# Tuning a nanobody against a Pedobacter response regulator

The target is a response regulator from Pedobacter, or possibly one domain of it. The site spans an exposed strand, neighbouring helices and their connecting loops.

Target sequence: MKRIIIVEDDEAISEATTLALEMSGHEVVVTNEVDSLFQLIYKFGPDIILMDYSIGNANGRKLCEEIKLELKYDNIKILLFSAAVSDESEFRNPLFKYFDGFVPKPYDLEDLLSKIDGQYEVN

The binder is a 124-residue nanobody, starting as: QVQLQESGGGLVQAGGSLRLSCAASGRTSSIETVGWFRQAPGKEREFVATVLLVYDVEVYADFVKGRFTLSRDNAKNMVYLQMNSLKPEDTAVYYCGASTRGRISTKPQYYAYWGQGTQVTVSS

Folding the sequences together gives this model.
């Protein structure tokens, strides 16, 4: 079971993603507000953040960088949750260097769950 | 299956204080988020404050930060909005909304259950 924050402004995407993750036994909280994200990091204690790159005027890259500069948050995996990247070659862009991985939009459910459970390629 | 009732509104002079109450009944254990909104005549329903109950994560609109404070009594299924330093611009009908999903949102459509509202009037 993972504790997951979804940072997403699109209600349909966040609702569908929340349902899928909760059905797989994860605890999920959704926000589209910067202030609540930092409160949730402290109070909810996430294992994983699914971070949209474009959230109105907010920049998910800058938020990810800000979180990663705090040593006490080293154990939080931050996945880029975006239509801006669909494969590894696009993800290697230096703009994404602080993200631990990505989930494309639209996503394959099995791929999403694998990345949440930490079943990245082994060997 | 969730009912909400606001109370505590009234007439107050500018600079005064009021405490609004949101009483929940029915399937109250399913409530995860409670938000306060307000609506002045001829205006859209405006976000005031919200709390994600399990984690006590609170969000306030910029125009009320430092003046309004959320609190609650879980045993009584009550959420309170303490309103201090009230201004004539705070005059509106205040509504509490509830959601059964763990989501923090400033958008009224996120909240599935609503009370009937309580009038707050701030005179200069």
């Amino acid at each position: 079971m993972k504790r997951i924050i979804i940072v997403e402004d699109d209600e349909a995407i966040s609702e569908a993603t929340t349902l899928a993750l909760e059905m797989s036994g994860h605890e999920v909280v959704v926000t589209n507000e910067v202030d609540s994200l930092f409160q949730l990091i402290y109070k909810f204690g996430p294992d994983i953040i699914l971070m949209d790159y474009s959230i109105g005027n907010a920049n998910g890259r800058k938020l990810c960088e800000e979180i990663k500069l705090e040593l006490k948050y080293d154990n939080i995996k931050i996945l880029l949750f975006s239509a801006a990247v669909s494969d590894e070659s696009e993800f290697r862009n230096p703009l994404f260097k602080y993200f631990d991985g990505f989930v494309p939009k639209p996503y394959d459910l099995e791929d999403l769950l694998s990345k949440i459970d930490g079943q990245y390629e082994v060997n | 299956q969730v009912q909400l009732q606001e109370s505590g509104g009234g007439l107050v002079q500018a600079g005064g204080s009021l405490r609004l109450s949101c009483a929940a009944s029915g399937r109250t254990s399913s409530i995860e988020t409670v938000g306060w909104f307000r609506q002045a005549p001829g205006k859209e329903r405006e976000f005031v404050a919200t709390v994600l109950l399990v984690y006590d994560v609170e969000v306030y609109a910029d125009f009320v930060k430092g003046r309004f404070t959320l609190s609650r009594d879980n045993a009584k299924n009550m959420v309170y909005l303490q309103m201090n330093s009230l201004k004539p611009e705070d005059t509106a009908v205040y509504y509490c909304g509830a959601s059964t999903r763990g989501r923090i949102s400033t958008k009224p459509q996120y909240y599935a259950y609503w009370g009937q509202g309580t009038q707050v009037t701030v005179s200069s």

Numbering runs sequentially along each chain, without an antibody scheme. Every structure here is computed, and every effect comes from comparing predicted interfaces rather than from measurement. Each candidate makes a substitution in the parent, the best design so far.

## Leu52Phe

What does an aromatic ring do at this CDR2 position?

Result: The substitution is predicted to be neutral. Leucine rests against target Val29, while phenylalanine also reaches target Leu40. The extra hydrophobic contact brings no evident gain, so leucine stays.

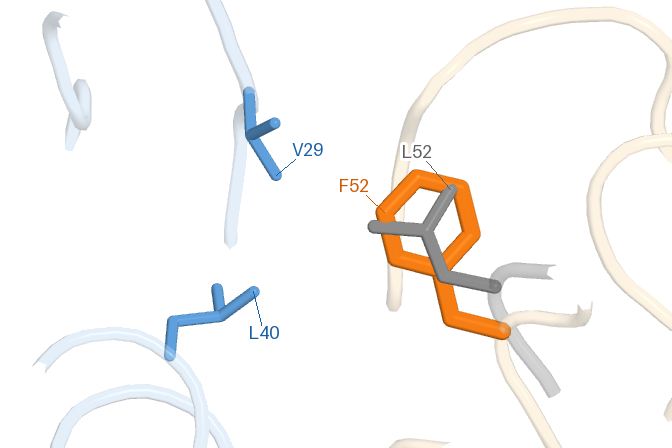
Leu52Phe, with the old side chain in gray, the new one in orange, and target Val29 and Leu40 in blue. Here and below, any dashes link polar atoms that lie close in one sampled model; some don't hold up in repeat predictions, and the text doesn't count them.

## Lys107Arg

Does it matter which positive residue sits here in CDR3?

Result: Predicted affinity is essentially unchanged. Lysine only grazes target Asp9, Glu11 and Asn32, whereas arginine forms a salt bridge with Asp9 and hydrogen-bonds to its backbone. These bonds may merely replace interactions with water. The parent keeps lysine.

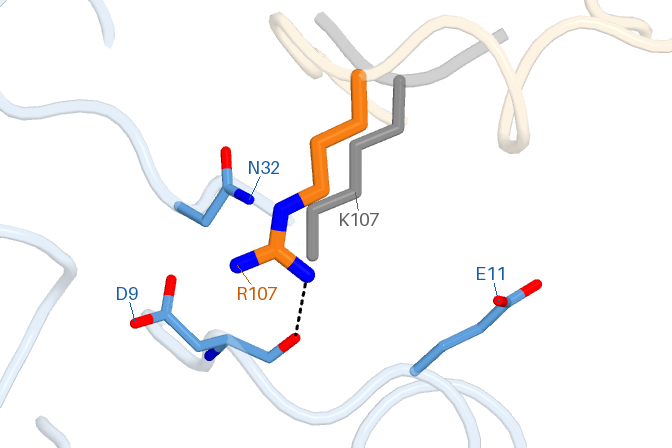
Lys107Arg beside target Asp9, Glu11 and Asn32.

## Tyr55Leu

What happens when leucine replaces this CDR2 tyrosine?

Result: Predicted binding is weaker. Tyrosine hydrogen-bonds to target Arg3 and Glu27 and lies against Lys43 and Phe44. The leucine candidate cannot be placed reliably, plausibly because it lacks both hydroxyl and ring. Tyrosine stays.

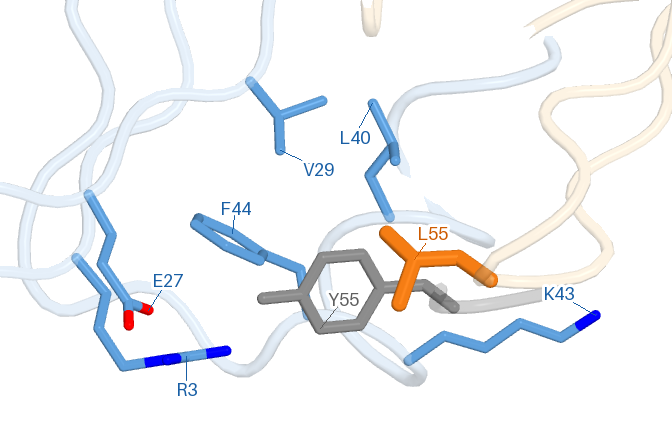
Tyr55Leu among target Arg3, Glu27, Lys43 and Phe44.

## Tyr55Arg

How does arginine fare in the same place?

Result: It is predicted to weaken binding, and its docking is uncertain. Arginine could in principle pair with target Glu27, but it would bring positive charge near Arg3 and Lys43 and remove the ring that meets Phe44. Tyrosine, which appears better suited to this mixed patch, is retained.

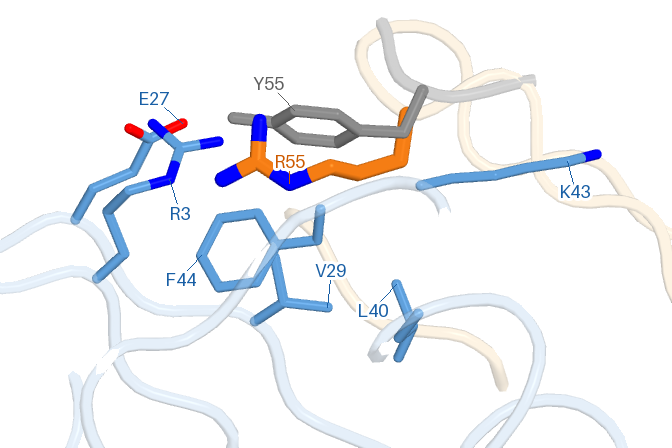
Tyr55Arg laid onto the parent's pose, near target Arg3, Glu27, Lys43 and Phe44.

## Val57Pro

What follows from putting proline into CDR2?

Result: Predicted affinity decreases. Valine nestles against Ser36, Gln39, Leu40 and Lys43 on a target helix, while the proline candidate yields no dependable arrangement. Its constrained backbone may disturb binder Asp56 and Glu58, which hydrogen-bond to that helix through their backbones. Valine remains.

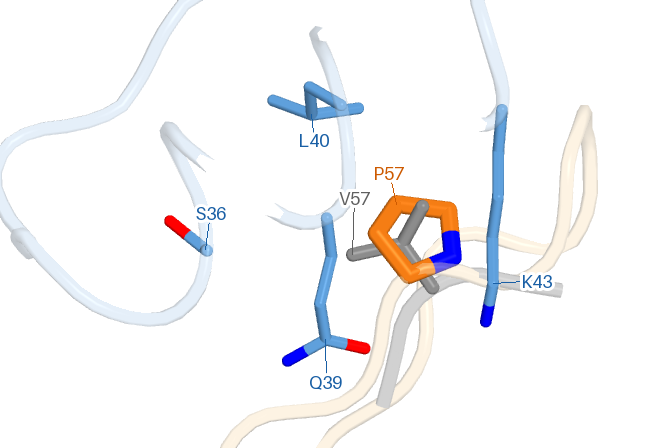
Val57Pro facing target Ser36, Gln39, Leu40 and Lys43.

## Leu52Asn

What if position 52 becomes polar at a similar size?

Result: The change is predicted to be deleterious. Leucine touches target Val29, but the asparagine complex is too uncertain to read contacts from. Since phenylalanine is tolerated in this parent, the position probably needs a hydrophobic side chain. The parent stands.

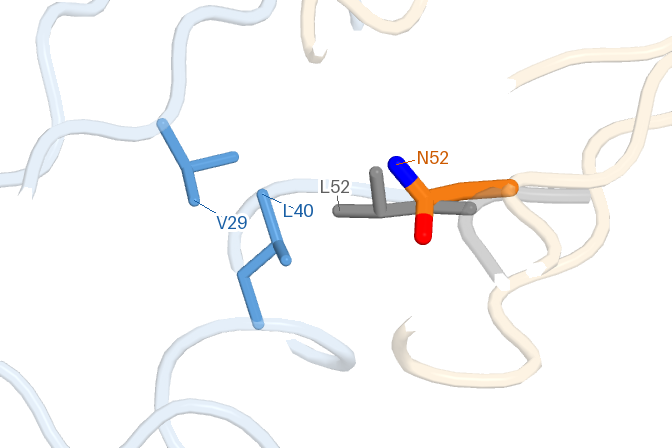
Leu52Asn next to target Val29 and Leu40.

## Arg103Ser

How does shortening this CDR3 arginine to serine play out?

Result: Predicted binding is about the same. Arginine's hydrogen bond to target Ser14 disappears, and serine just brushes target Val30. Binder Ile104 gains contact with target Thr31, which may compensate. The substitution is not carried forward.

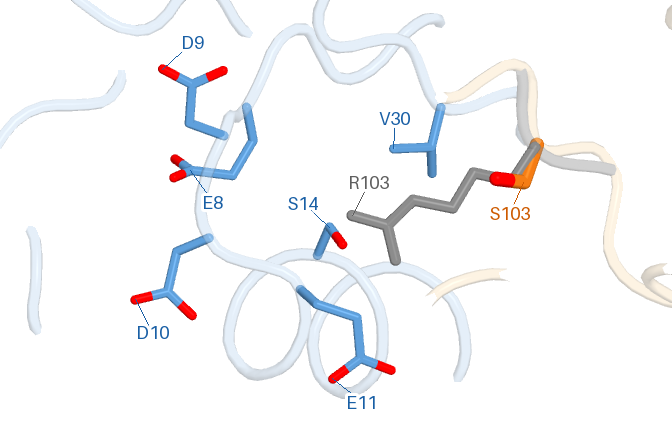
Arg103Ser with target Glu8 through Glu11, Ser14 and Val30.

## Gly102Tyr

What does a large aromatic do in place of this CDR3 glycine?

Result: The predicted effect is neutral. Both residues make a backbone-to-backbone hydrogen bond with target Val30. Tyrosine adds packing against target Val29, but binder Leu52 loses its own contact there, suggesting an even trade. The parent is unchanged.

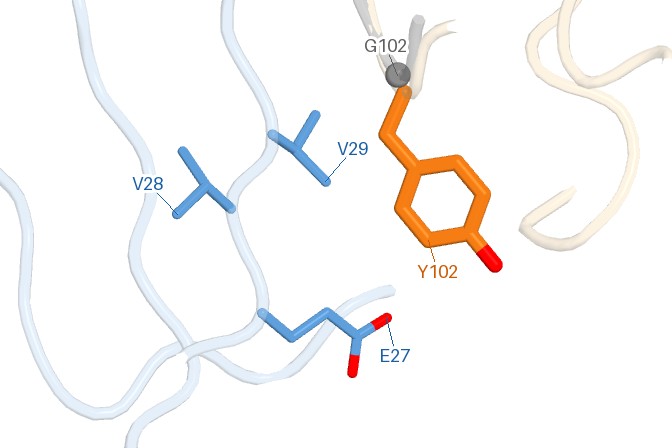
Gly102Tyr alongside target Glu27, Val28 and Val29.

## Val54Lys

What is the effect of a positive charge at this CDR2 position?

Result: Predicted binding is stronger. Valine has no consistent contact with the target, whereas the longer lysine forms a salt bridge with target Glu27. That pairing likely outweighs the contact lost between binder Val57 and target Ser36. This candidate becomes the parent.

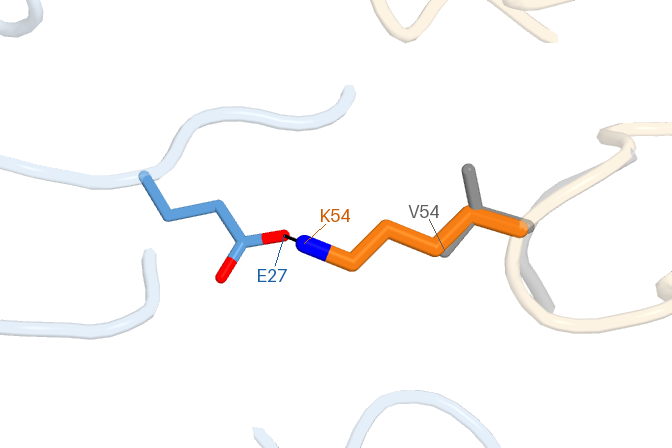
Val54Lys with target Glu27.

## Thr106Ser

Does removing a methyl group in CDR3 make a difference?

Result: Predicted affinity increases. Threonine simply leans on target Glu33, while serine hydrogen-bonds to it through both backbone and side chain, perhaps because the smaller residue can settle into a better orientation.

Elsewhere, binder Val59 gains contact with Glu33, and the bond from binder Tyr55 to target Arg3, seen at the start, registers again. Binder Asp62 also comes close to target Asp35, a possible repulsion. Ser106 joins Lys54 in the parent.

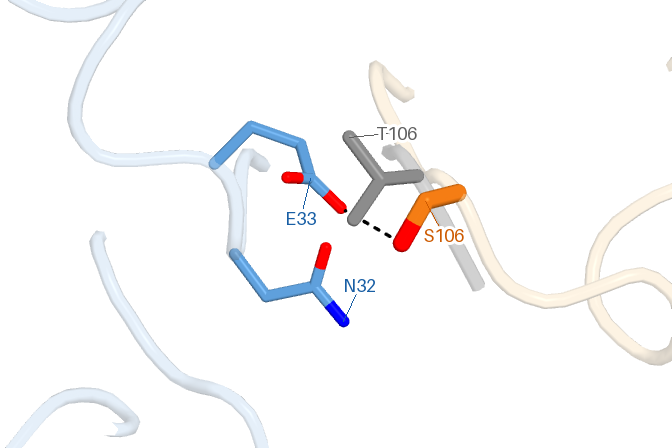
Thr106Ser beside target Asn32 and Glu33.

## Gly102Ile

How does a branched hydrophobic residue do at position 102?

Result: Isoleucine is predicted to be deleterious. It touches target Val29, but glycine's backbone bond to Val30 is lost. So are the contacts from binder Leu52 to target Val29, Tyr55 to target Arg3, and the Ile104 backbone to target Asn32. Given that the larger tyrosine is tolerated in an earlier parent, branching next to the backbone is a likelier cause than bulk. The candidate is dropped.

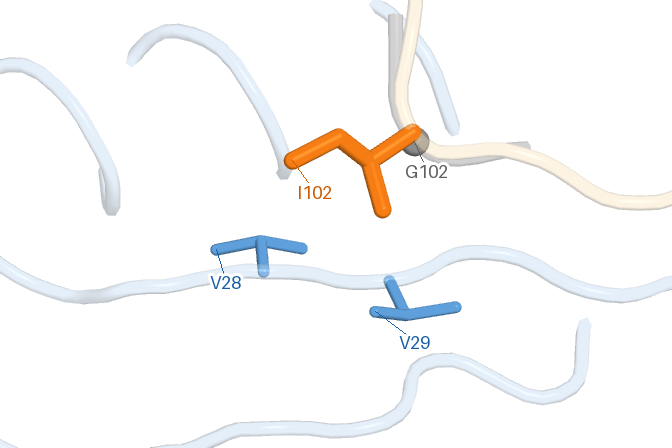
Gly102Ile near target Val28 and Val29.

## Gly102Ala

How does alanine do at the same position?

Result: It is predicted to be beneficial. Alanine adds contact with target Val29 while preserving the backbone bond to Val30, and binder Leu52 keeps its packing. A methyl group seems to fill the space without displacing anything. Ala102 is carried forward with Lys54 and Ser106.

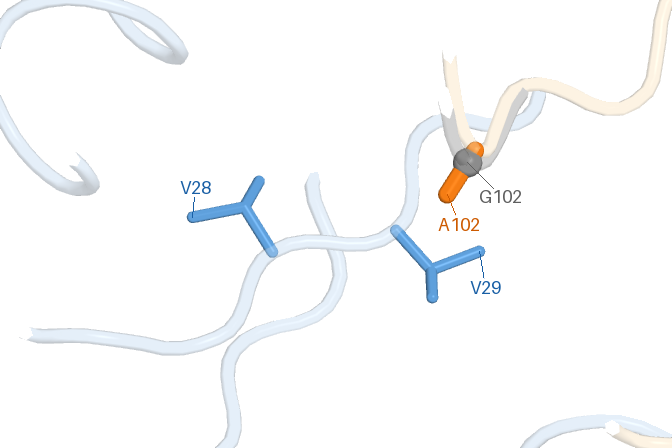
Gly102Ala near target Val28 and Val29.

## Val57Ile

What does one more carbon do at CDR2 position 57?

Result: Predicted binding is far weaker. Isoleucine meets the same target residues as valine, namely Gln39, Leu40 and Lys43, so the contacts do not explain the large drop. A tight fit against the helix is one possibility. Valine is kept.

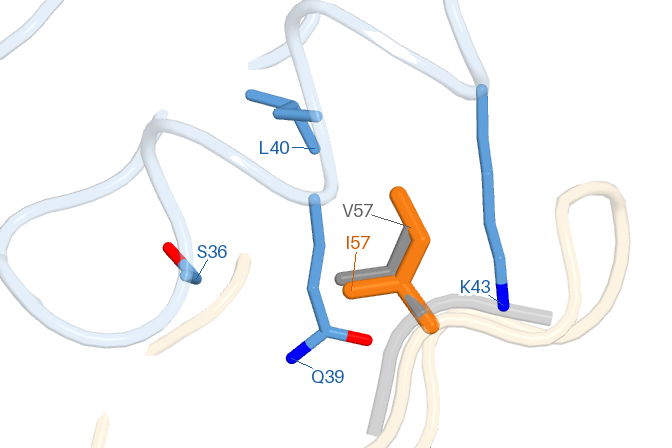
Val57Ile facing target Ser36, Gln39, Leu40 and Lys43.

## Leu52Phe in the updated parent

How does phenylalanine behave with Lys54, Ala102 and Ser106 present?

Result: This time predicted affinity decreases. Phenylalanine again adds target Leu40 to leucine's Val29 contact, and binder Val57 regains target Ser36, so no lost contact accounts for the outcome. Crowding with Ala102 around Val29 is conceivable, though this comparison does not isolate it. Leucine stays.

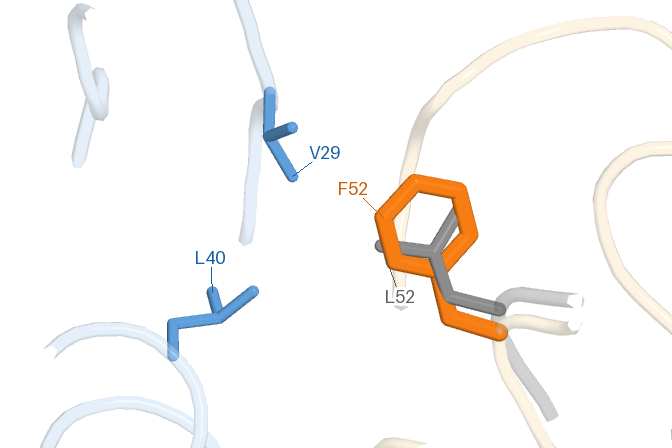
Leu52Phe next to target Val29 and Leu40.

## Val59Gln

What comes of a longer, polar side chain at this CDR2 position?

Result: Glutamine is predicted to weaken binding. Valine sits against target Ser36, whereas glutamine hydrogen-bonds to that residue's backbone and touches target Glu33. Binder Val57 regains Ser36, and binder Asp62 is no longer close to target Asp35. However, binder Ile104 loses its backbone bond to target Asn32 and its packing against Glu33, which may cost more than the rest gains. The parent keeps valine.

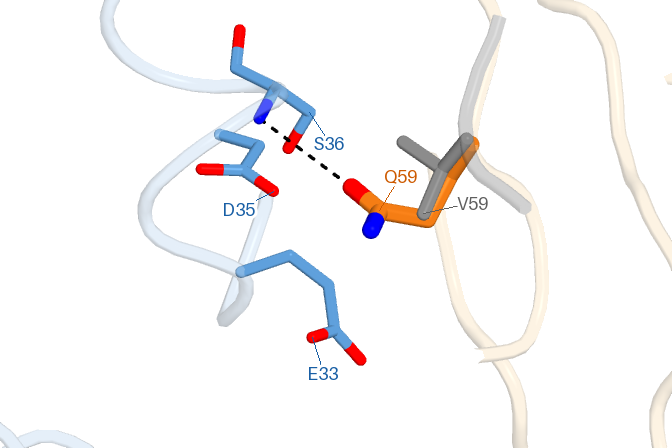
Val59Gln among target Glu33, Asp35 and Ser36.

## Val54Lys + Gly102Ala + Thr106Ser

The best design combines these substitutions. Its predicted binding is far stronger than the starting nanobody's, with moderate confidence in the modelled interface.

Final sequence: QVQLQESGGGLVQAGGSLRLSCAASGRTSSIETVGWFRQAPGKEREFVATVLLKYDVEVYADFVKGRFTLSRDNAKNMVYLQMNSLKPEDTAVYYCGASTRARISSKPQYYAYWGQGTQVTVSS

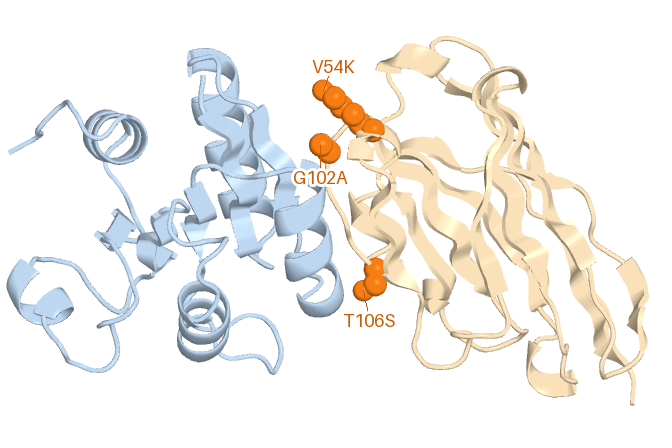
The final complex, with the target in pale blue, the binder in pale orange, and Val54Lys + Gly102Ala + Thr106Ser as orange spheres.

## What this target wants

The predictions favor a CDR3 whose backbone pairs with target Val30 and Asn32, through binder Ala102 and Ile104. Small side chains suit this stretch: alanine at 102 to touch target Val29, and serine at 106 to hydrogen-bond with target Glu33. Binder positions 103 and 107 seem less demanding, on limited evidence.

In CDR2, they favor lysine at 54 opposite target Glu27, and tyrosine at 55, with a hydroxyl for target Arg3 and Glu27 and a ring for Lys43 and Phe44. Modest hydrophobic residues complete the surface: leucine at 52 against target Val29, and valines at 57 and 59 against the helix.

The predictions argue against leucine or arginine at 55, proline or extra bulk at 57, isoleucine at 102, glutamine at 59, and asparagine or, in the final setting, phenylalanine at 52. Added contacts appear most useful when they leave the backbone pairing and neighbouring fit intact.